The target is a bacterial transcriptional regulator.

Target sequence: MALTSDFKKTIRDRAQNDKSFRQALLIEAVSELLADNLDVAKSLLRDYINATIAFEPLAKKIHKNSKSLQRMFSKSGNPTAESLFSVISVLQEAEGIKLTVSVAH

Starting binder sequence: STEGLLEAIQEKYEYLKEYGTKKGIGEYAAYALKKVNQMFAEMDKNPADSEEDEKRQAKHMAKALVLIKKLIIMAEQ

The predicted pose of the binder on its target:
Amino acid sequence: MALTSDFKKTIRDRAQNDKSFRQALLIEAVSELLADNLDVAKSLLRDYINATIAFEPLAKKIHKNSKSLQRMFSKSGNPTAESLFSVISVLQEAEGIKLTVSVAH
Amino acid sequence: STEGLLEAIQEKYEYLKEYGTKKGIGEYAAYALKKVNQMFAEMDKNPADSEEDEKRQAKHMAKALVLIKKLIIMAEQ
Repeated sequence: MALTSDFKKTIRDRAQNDKSFRQALLIEAVSELLADNLDVAKSLLRDYINATIAFEPLAKKIHKNSKSLQRMFSKSGNPTAESLFSVISVLQEAEGIKLTVSVAH
Repeated sequence: STEGLLEAIQEKYEYLKEYGTKKGIGEYAAYALKKVNQMFAEMDKNPADSEEDEKRQAKHMAKALVLIKKLIIMAEQ
């Protein structure tokens, strides 16, 4: 029996089967955006999207080309604020949560 | 599983530790592993027996993943 698996597959499997982990991924992705860590945020969002809705249905829902959306969220991509907020809005709705902000001192 | 996720993180840490020695990133990788181990030790000490416990553990796992992703991105720069 394999005791280890590909890192990306392990993360994807957990996100598919653990709602609390999916929600935590989404929370951390938004938190990283607020901290100006776009590369980390994109990586977390890709993990979430690939484990849940997938890019093609997501792109259709926000009226964008799927390959263009995937490229925007790739390592070298630079998504617009419009695209980021549209994606986050759809993911919040799909997960059934409402993200809010508070001040930490 | 928690064991499977921990093993995946350990493998990435060992890779970054070797690379970090060449680029000075090894101290950051050691810090990240220390933080991950502390998070999992706290989870073992306070096992999840409610929905709130499960949410807390999921938050810790997501934060551990964030640390590893930051190190991977740093190593690729």

All structures and binding effects here are model predictions, not experimental findings.

## Variant 1

Q: Binder Glu76, in helix 3, forms a salt bridge with target Lys75. The swap E76D would impair recognition of the target. True?

A: Not true; predicted recognition stays steady. The shorter Asp keeps both the charge and the bridge. The starting design remains the parent sequence, the best so far.

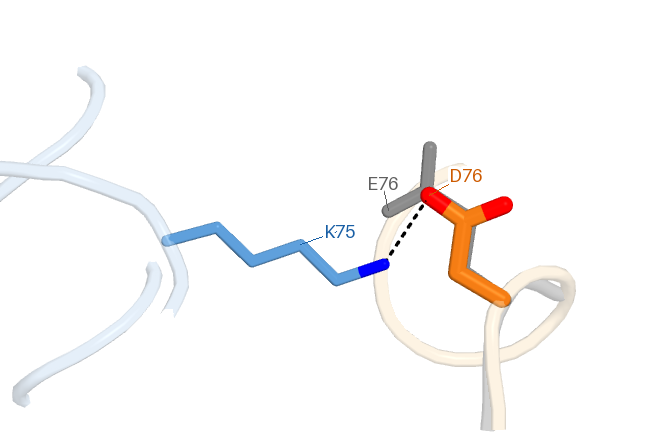
E76D beside target Lys75, with the old side chain gray, the new one orange and target residues blue. Only one of the repeated predictions is pictured each time, with dashes for its possible hydrogen bonds; the text counts only contacts that most of the models share.

## Variant 2

Q: Binder Glu11 (helix 1), Gly26 and Glu27 (helix 2) make no steady target contact. How does the E11K, G26A, E27R variant bind compared with the parent sequence?

A: It is predicted to bind far more tightly and becomes the parent sequence. Only Ala26 even grazes the target, at Met1. However, the pose shifts: binder Leu33, Val36 and Phe40 now pack against target Phe7, while binder Leu5 leaves target Thr10. The gain may come from recruiting helix 2, but no single swap can be credited.

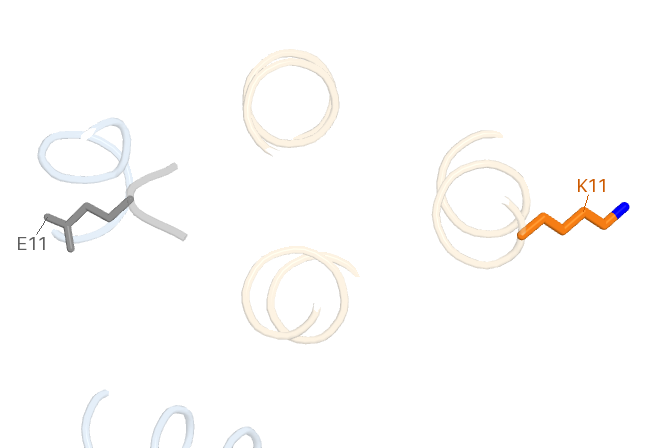
E11K, with the old binder overlaid on the new pose and no target residue close enough to draw.

## Variant 3

Q: Binder Leu33, in helix 2, rests against target Leu3, Thr4 and Phe7. Which direction does binding move with L33I?

A: Nowhere; the prediction stays flat. Ile loses target Thr4, and binder Phe40 leaves target Phe7. Ile still covers Leu3 and Phe7, which apparently suffices in this pose.

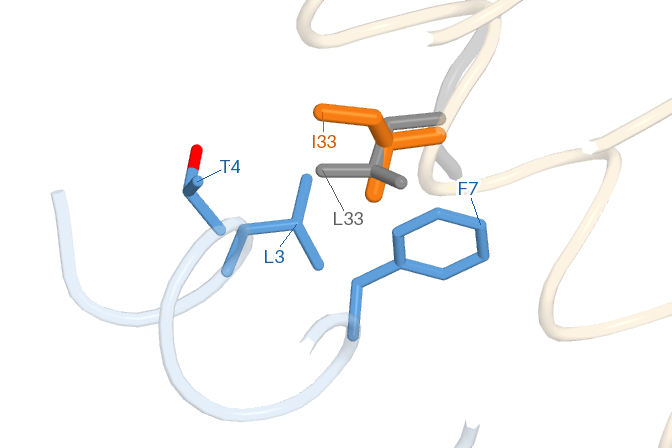
L33I with target Leu3, Thr4 and Phe7.

## Variant 4

Q: Besides Leu33 and Glu76, with their contacts as above, the binder has Lys55 in helix 3, grazing target Ser20. Together, L33T, K55Q and E76D would impair recognition. True?

A: Not true; modelled recognition holds level. Thr33 retains only target Phe7, and Gln55 still grazes Ser20. Asp76 keeps its bridge and hydrogen-bonds to the backbone of target Met1, while binder Asn37 reaches Phe7. Gains may offset losses, and the parent sequence stands.

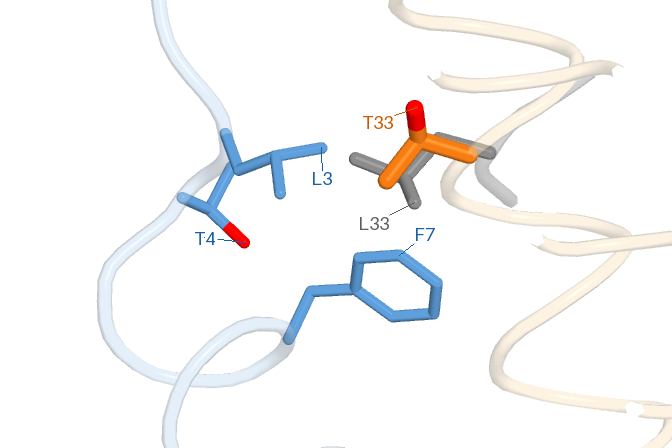
L33T with target Leu3, Thr4 and Phe7.

## Variant 5

Q: Binder Phe40 (helix 2) contacts target Phe7 and Ile11. In helix 3, Ala58 meets target Ser20, and Ile73 meets Asp39 and Val40. How does the F40I, A58R, I73G variant compare with the parent sequence?

A: It is predicted to bind more weakly. Ile40 trades its hydrophobic partners for target Arg14, and Gly73 loses its contacts. Arg58 bridges to target Asp18 but brings positive charge close to Arg14. Lost packing or repulsion could be responsible.

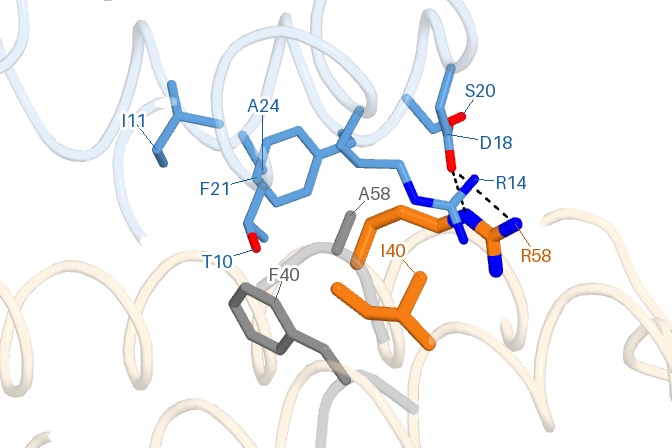
A58R and F40I amid target Thr10, Ile11, Arg14, Asp18, Ser20, Phe21 and Ala24.

## Variant 6

Q: Binder Ile73 lies against target Asp39 and Val40. Which way does binding move with I73Q alone?

A: Neither way, by prediction. Gln hydrogen-bonds to target Asp39, plausibly making up for the lost packing at this partly polar site.

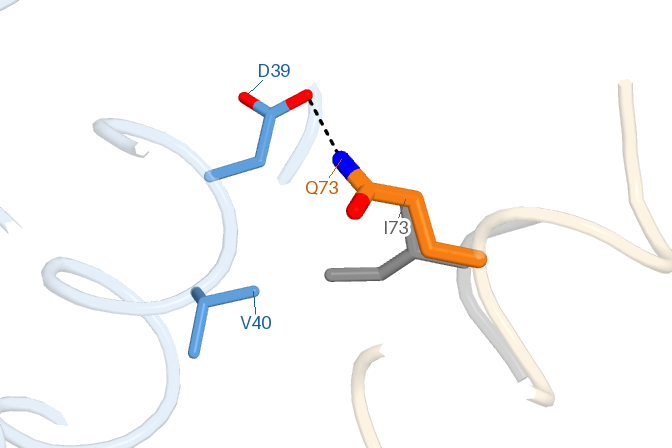
I73Q with target Asp39 and Val40.

## Variant 7

Q: Binder Asp44 (helix 2) pairs with target Arg14. In helix 3, Met61 contacts target Arg14 and Phe21, and Ile68 contacts Phe7. Combining D44Y, M61F and I68Y would impair recognition. True?

A: True, predicted recognition is impaired. Tyr44 has no steady partner, Phe61 keeps only target Phe21, and Tyr68 merely brushes Leu3. Losing both the salt bridge and a contact with Phe7 is a likely cause, though the swaps cannot be separated.

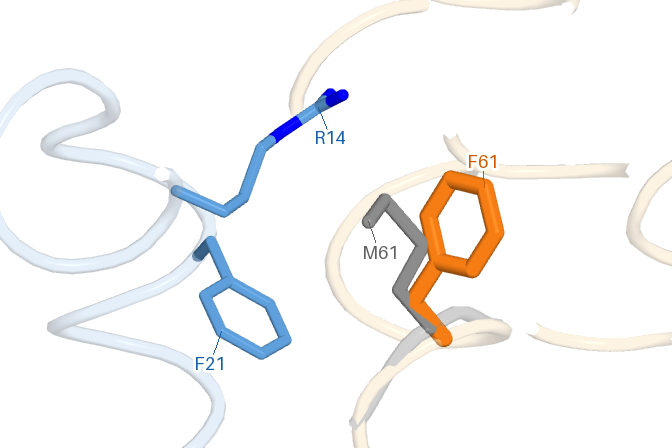
M61F with target Arg14 and Phe21.

## Variant 8

Q: Binder Asn37, in helix 2, lightly touches target Phe7. How does the N37D variant bind relative to the parent sequence?

A: It is expected to bind more tightly and becomes the parent sequence. Asp37 hydrogen-bonds to target Thr10. Binder Ala29 gains target Leu3 and Leu33 gains Asp6 and Thr10, while Val36 and Phe40 leave Phe7, and Phe40 also leaves Ile11. A carboxylate is a good acceptor for a threonine hydroxyl and may anchor helix 2 in this arrangement.

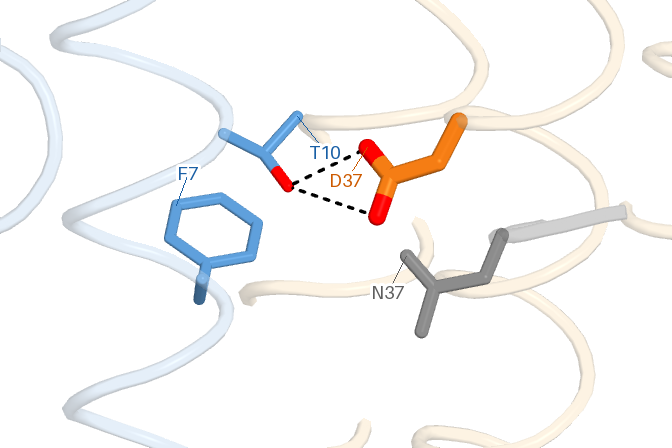
N37D with target Phe7 and Thr10.

## Variant 9

Q: Binder Arg27, in helix 2, has no steady target partner. Where does binding go with R27E, which restores the starting residue?

A: Nowhere; computed binding is level. Glu makes no steady contact either. This charge seems unimportant now, hinting that the gain in variant 2 does not depend on Arg27.

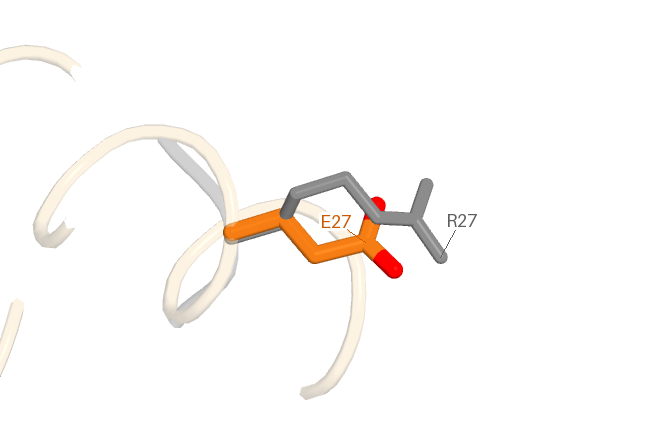
R27E, with no target residue near enough to draw.

## Variant 10

Q: Binder Asp37 bonds to target Thr10. In helix 3, Lys63 forms a salt bridge with target Glu28, and Ile73 touches Val40. Together, D37W, K63N and I73F would impair recognition. True?

A: True, and the predicted loss is large. The pose shifts, with Trp37 lying against target Leu3, Ser43, Leu44 and Asp47 and hydrogen-bonding to the last. Asn63 and Phe73 have no steady contacts. The bulky ring's new partners apparently cannot replace the lost Thr10 bond, salt bridge and packing.

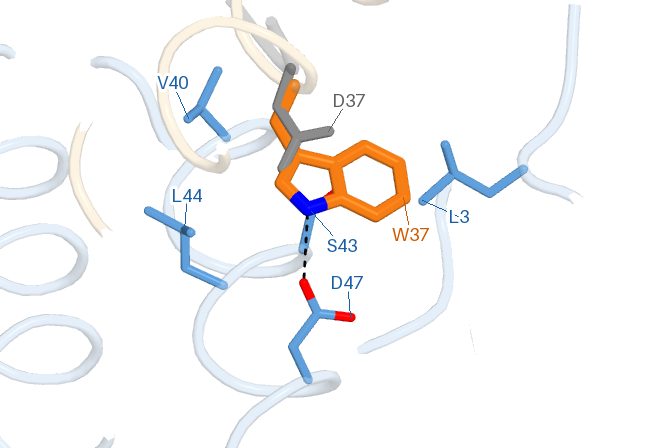
D37W with target Leu3, Val40, Ser43, Leu44 and Asp47, the old binder overlaid on the new pose.

## Variant 11

Q: Binder Val36 (helix 2) grazes target Thr10, Asp44 pairs with target Arg14, and Lys59 (helix 3) brushes target Ala24 and Glu28. How does the V36R, D44Y, K59P variant compare with the parent sequence?

A: It is predicted to bind far more weakly. Arg36 and Pro59 only skim target Ile11 and Ala24, respectively, and Tyr44 again forfeits the bridge. Binder Ala29 leaves target Leu3, and Leu33 leaves Asp6 and Thr10. Proline, lacking a backbone hydrogen-bond donor, may also disturb helix 3.

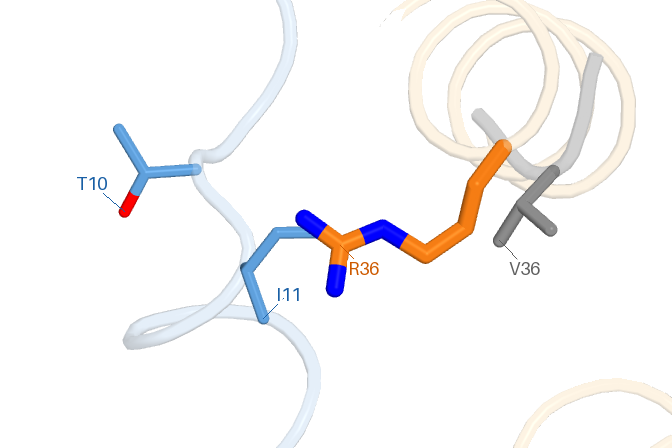
V36R with target Thr10 and Ile11.

## Variant 12

Q: Binder Glu76 now hydrogen-bonds to target Thr4. Which direction does binding move with E76G?

A: It stays flat in the prediction. Gly makes no steady contact, so this bond near the binder's end probably contributes little.

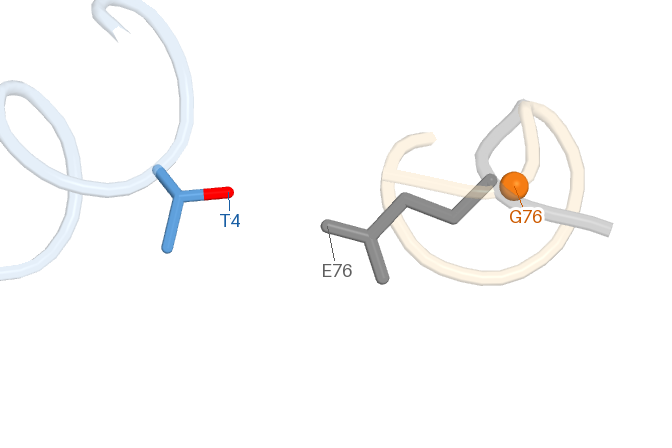
E76G with target Thr4.

## Variant 13

Q: Binder Leu33 now sits against target Asp6, Phe7 and Thr10. In this parent sequence, L33I would impair recognition. True?

A: True, modelled recognition is impaired. Ile contacts target Leu3 and Phe7 but loses Asp6 and Thr10, and binder Phe40 leaves target Thr10 and Phe21. Ile branches closer to the backbone, which may suit the arrangement with Asp37 poorly. A swap tolerated in one background can be costly in another.

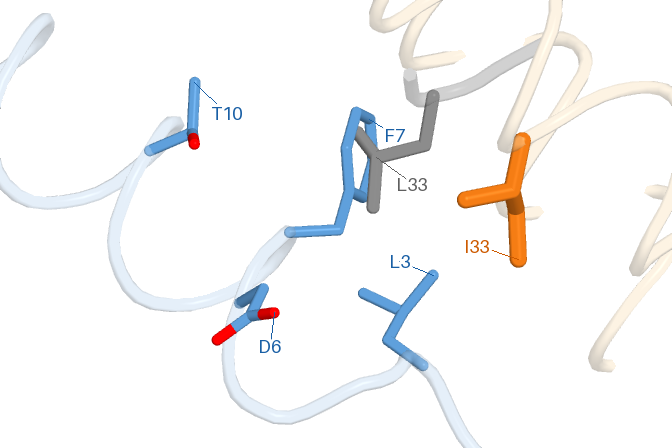
L33I with target Leu3, Asp6, Phe7 and Thr10.

## Variant 14

Q: Starting from the same Leu33 contacts, how does the L33R variant bind compared with the parent sequence?

A: It is predicted to bind about equally. Arg keeps target Asp6 and Phe7 and hydrogen-bonds to Thr10. Reaching all three appears to matter more here than being hydrophobic.

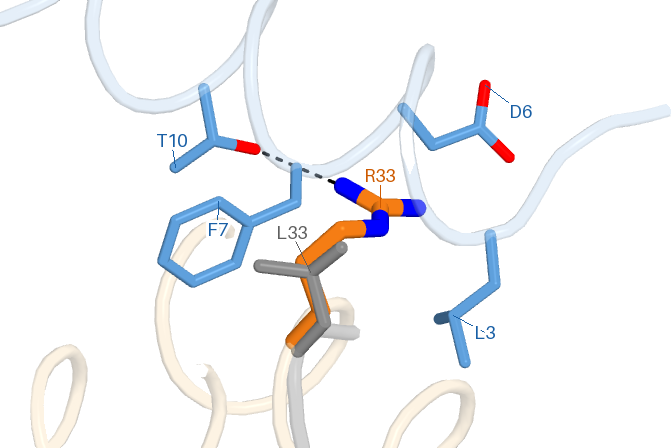
L33R with target Leu3, Asp6, Phe7 and Thr10.

## Variant 15

Q: Binder Ala30 (helix 2) grazes target Leu3, Asp44 pairs with target Arg14, and Leu65 (helix 3) contacts target Phe7 and Phe21. Which way does binding move with A30V, D44E and L65M?

A: Neither way, according to the model. Val30 packs against target Leu3, Glu44 preserves the bridge, and Met65 adds Thr10 and Ile11. These conservative swaps retain the existing chemistry, but their extra contacts bring no evident gain.

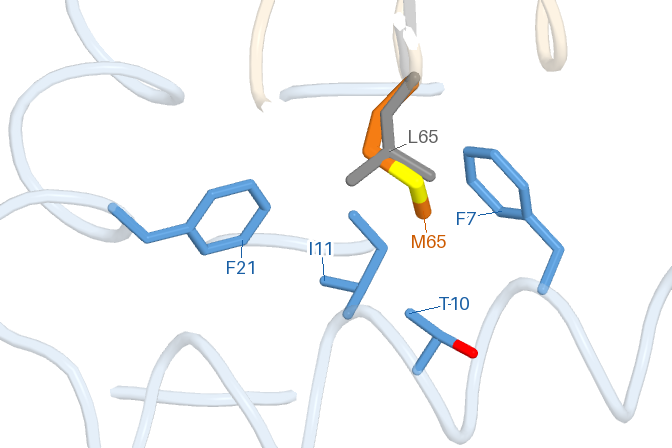
L65M with target Phe7, Thr10, Ile11 and Phe21.

## Variant 16

Q: Binder Asp44 and Leu65 have those same partners, and Ile68 touches target Phe7. Combining D44E, L65Y and I68A would impair recognition. True?

A: True, predicted recognition is impaired. Glu44 keeps the bridge. Tyr65 leaves target Phe7 and Phe21 for Ile11, Leu25, Leu44 and a hydrogen bond to Asp47, while Ala68 has no steady contact. Since Glu44 is tolerated in variant 15, lost packing around the target's aromatic rings is the likelier cause.

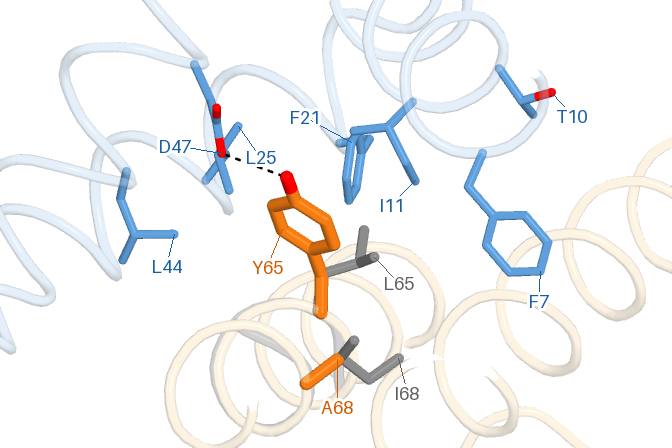
L65Y and I68A amid target Phe7, Thr10, Ile11, Phe21, Leu25, Leu44 and Asp47.

## Variant 17

Q: Binder Ile72, in helix 3, contacts target Leu3 and Phe7. How does the I72L variant compare with the parent sequence?

A: Its predicted binding is about the same. Leu keeps both partners, suggesting that either aliphatic shape fits. The parent sequence is retained.

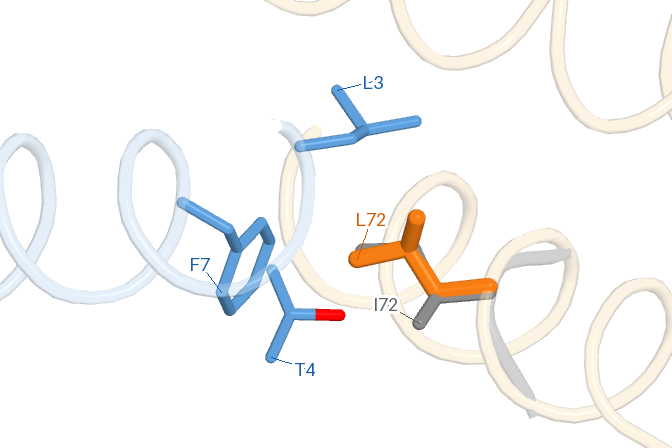
I72L with target Leu3, Thr4 and Phe7.

## What the target wants

The best design is variant 8, which carries E11K, G26A, E27R and N37D and is predicted to bind far better than the start.

Final binder sequence: STEGLLEAIQKKYEYLKEYGTKKGIARYAAYALKKVDQMFAEMDKNPADSEEDEKRQAKHMAKALVLIKKLIIMAEQ

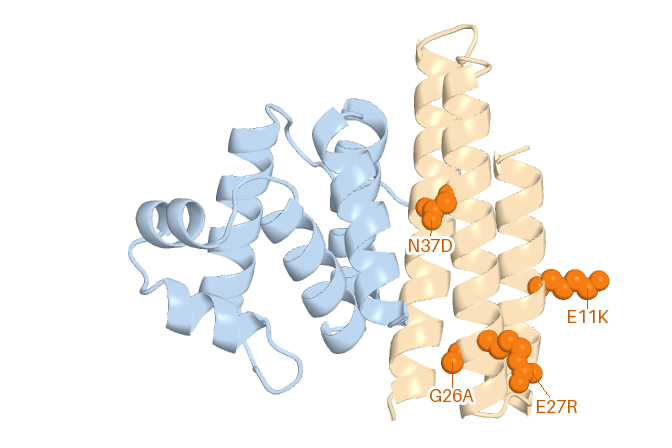
The final complex, with the target pale blue, the binder pale orange and side chains that differ from the start as orange spheres.

The predictions favor hydrophobic cover for target Leu3, Phe7 and Phe21, supplied by binder helices 2 and 3 through Phe40, Leu65, Ile68 and Ile72. Met is tolerated at binder position 65, and Leu at 72. Position 33 suits Leu or Arg, which reach target Asp6, Phe7 and Thr10.

Among polar contacts, they favor binder Asp37 facing target Thr10 and an acidic residue at 44 facing target Arg14. Binder Lys63, Lys69 and Lys70 complement target Glu28, Asp47 and Glu32, respectively, though none is tested alone. Binder positions 27 and 76 are permissive, and 73 accepts Gln.

The predictions disfavor Ile33 alongside Asp37. Less certainly, because these swaps come in groups, they argue against large aromatics at binder positions 37, 44, 65 and 68, proline within helix 3, positive charge beside target Arg14, and trimming the side chains that cover target Phe7.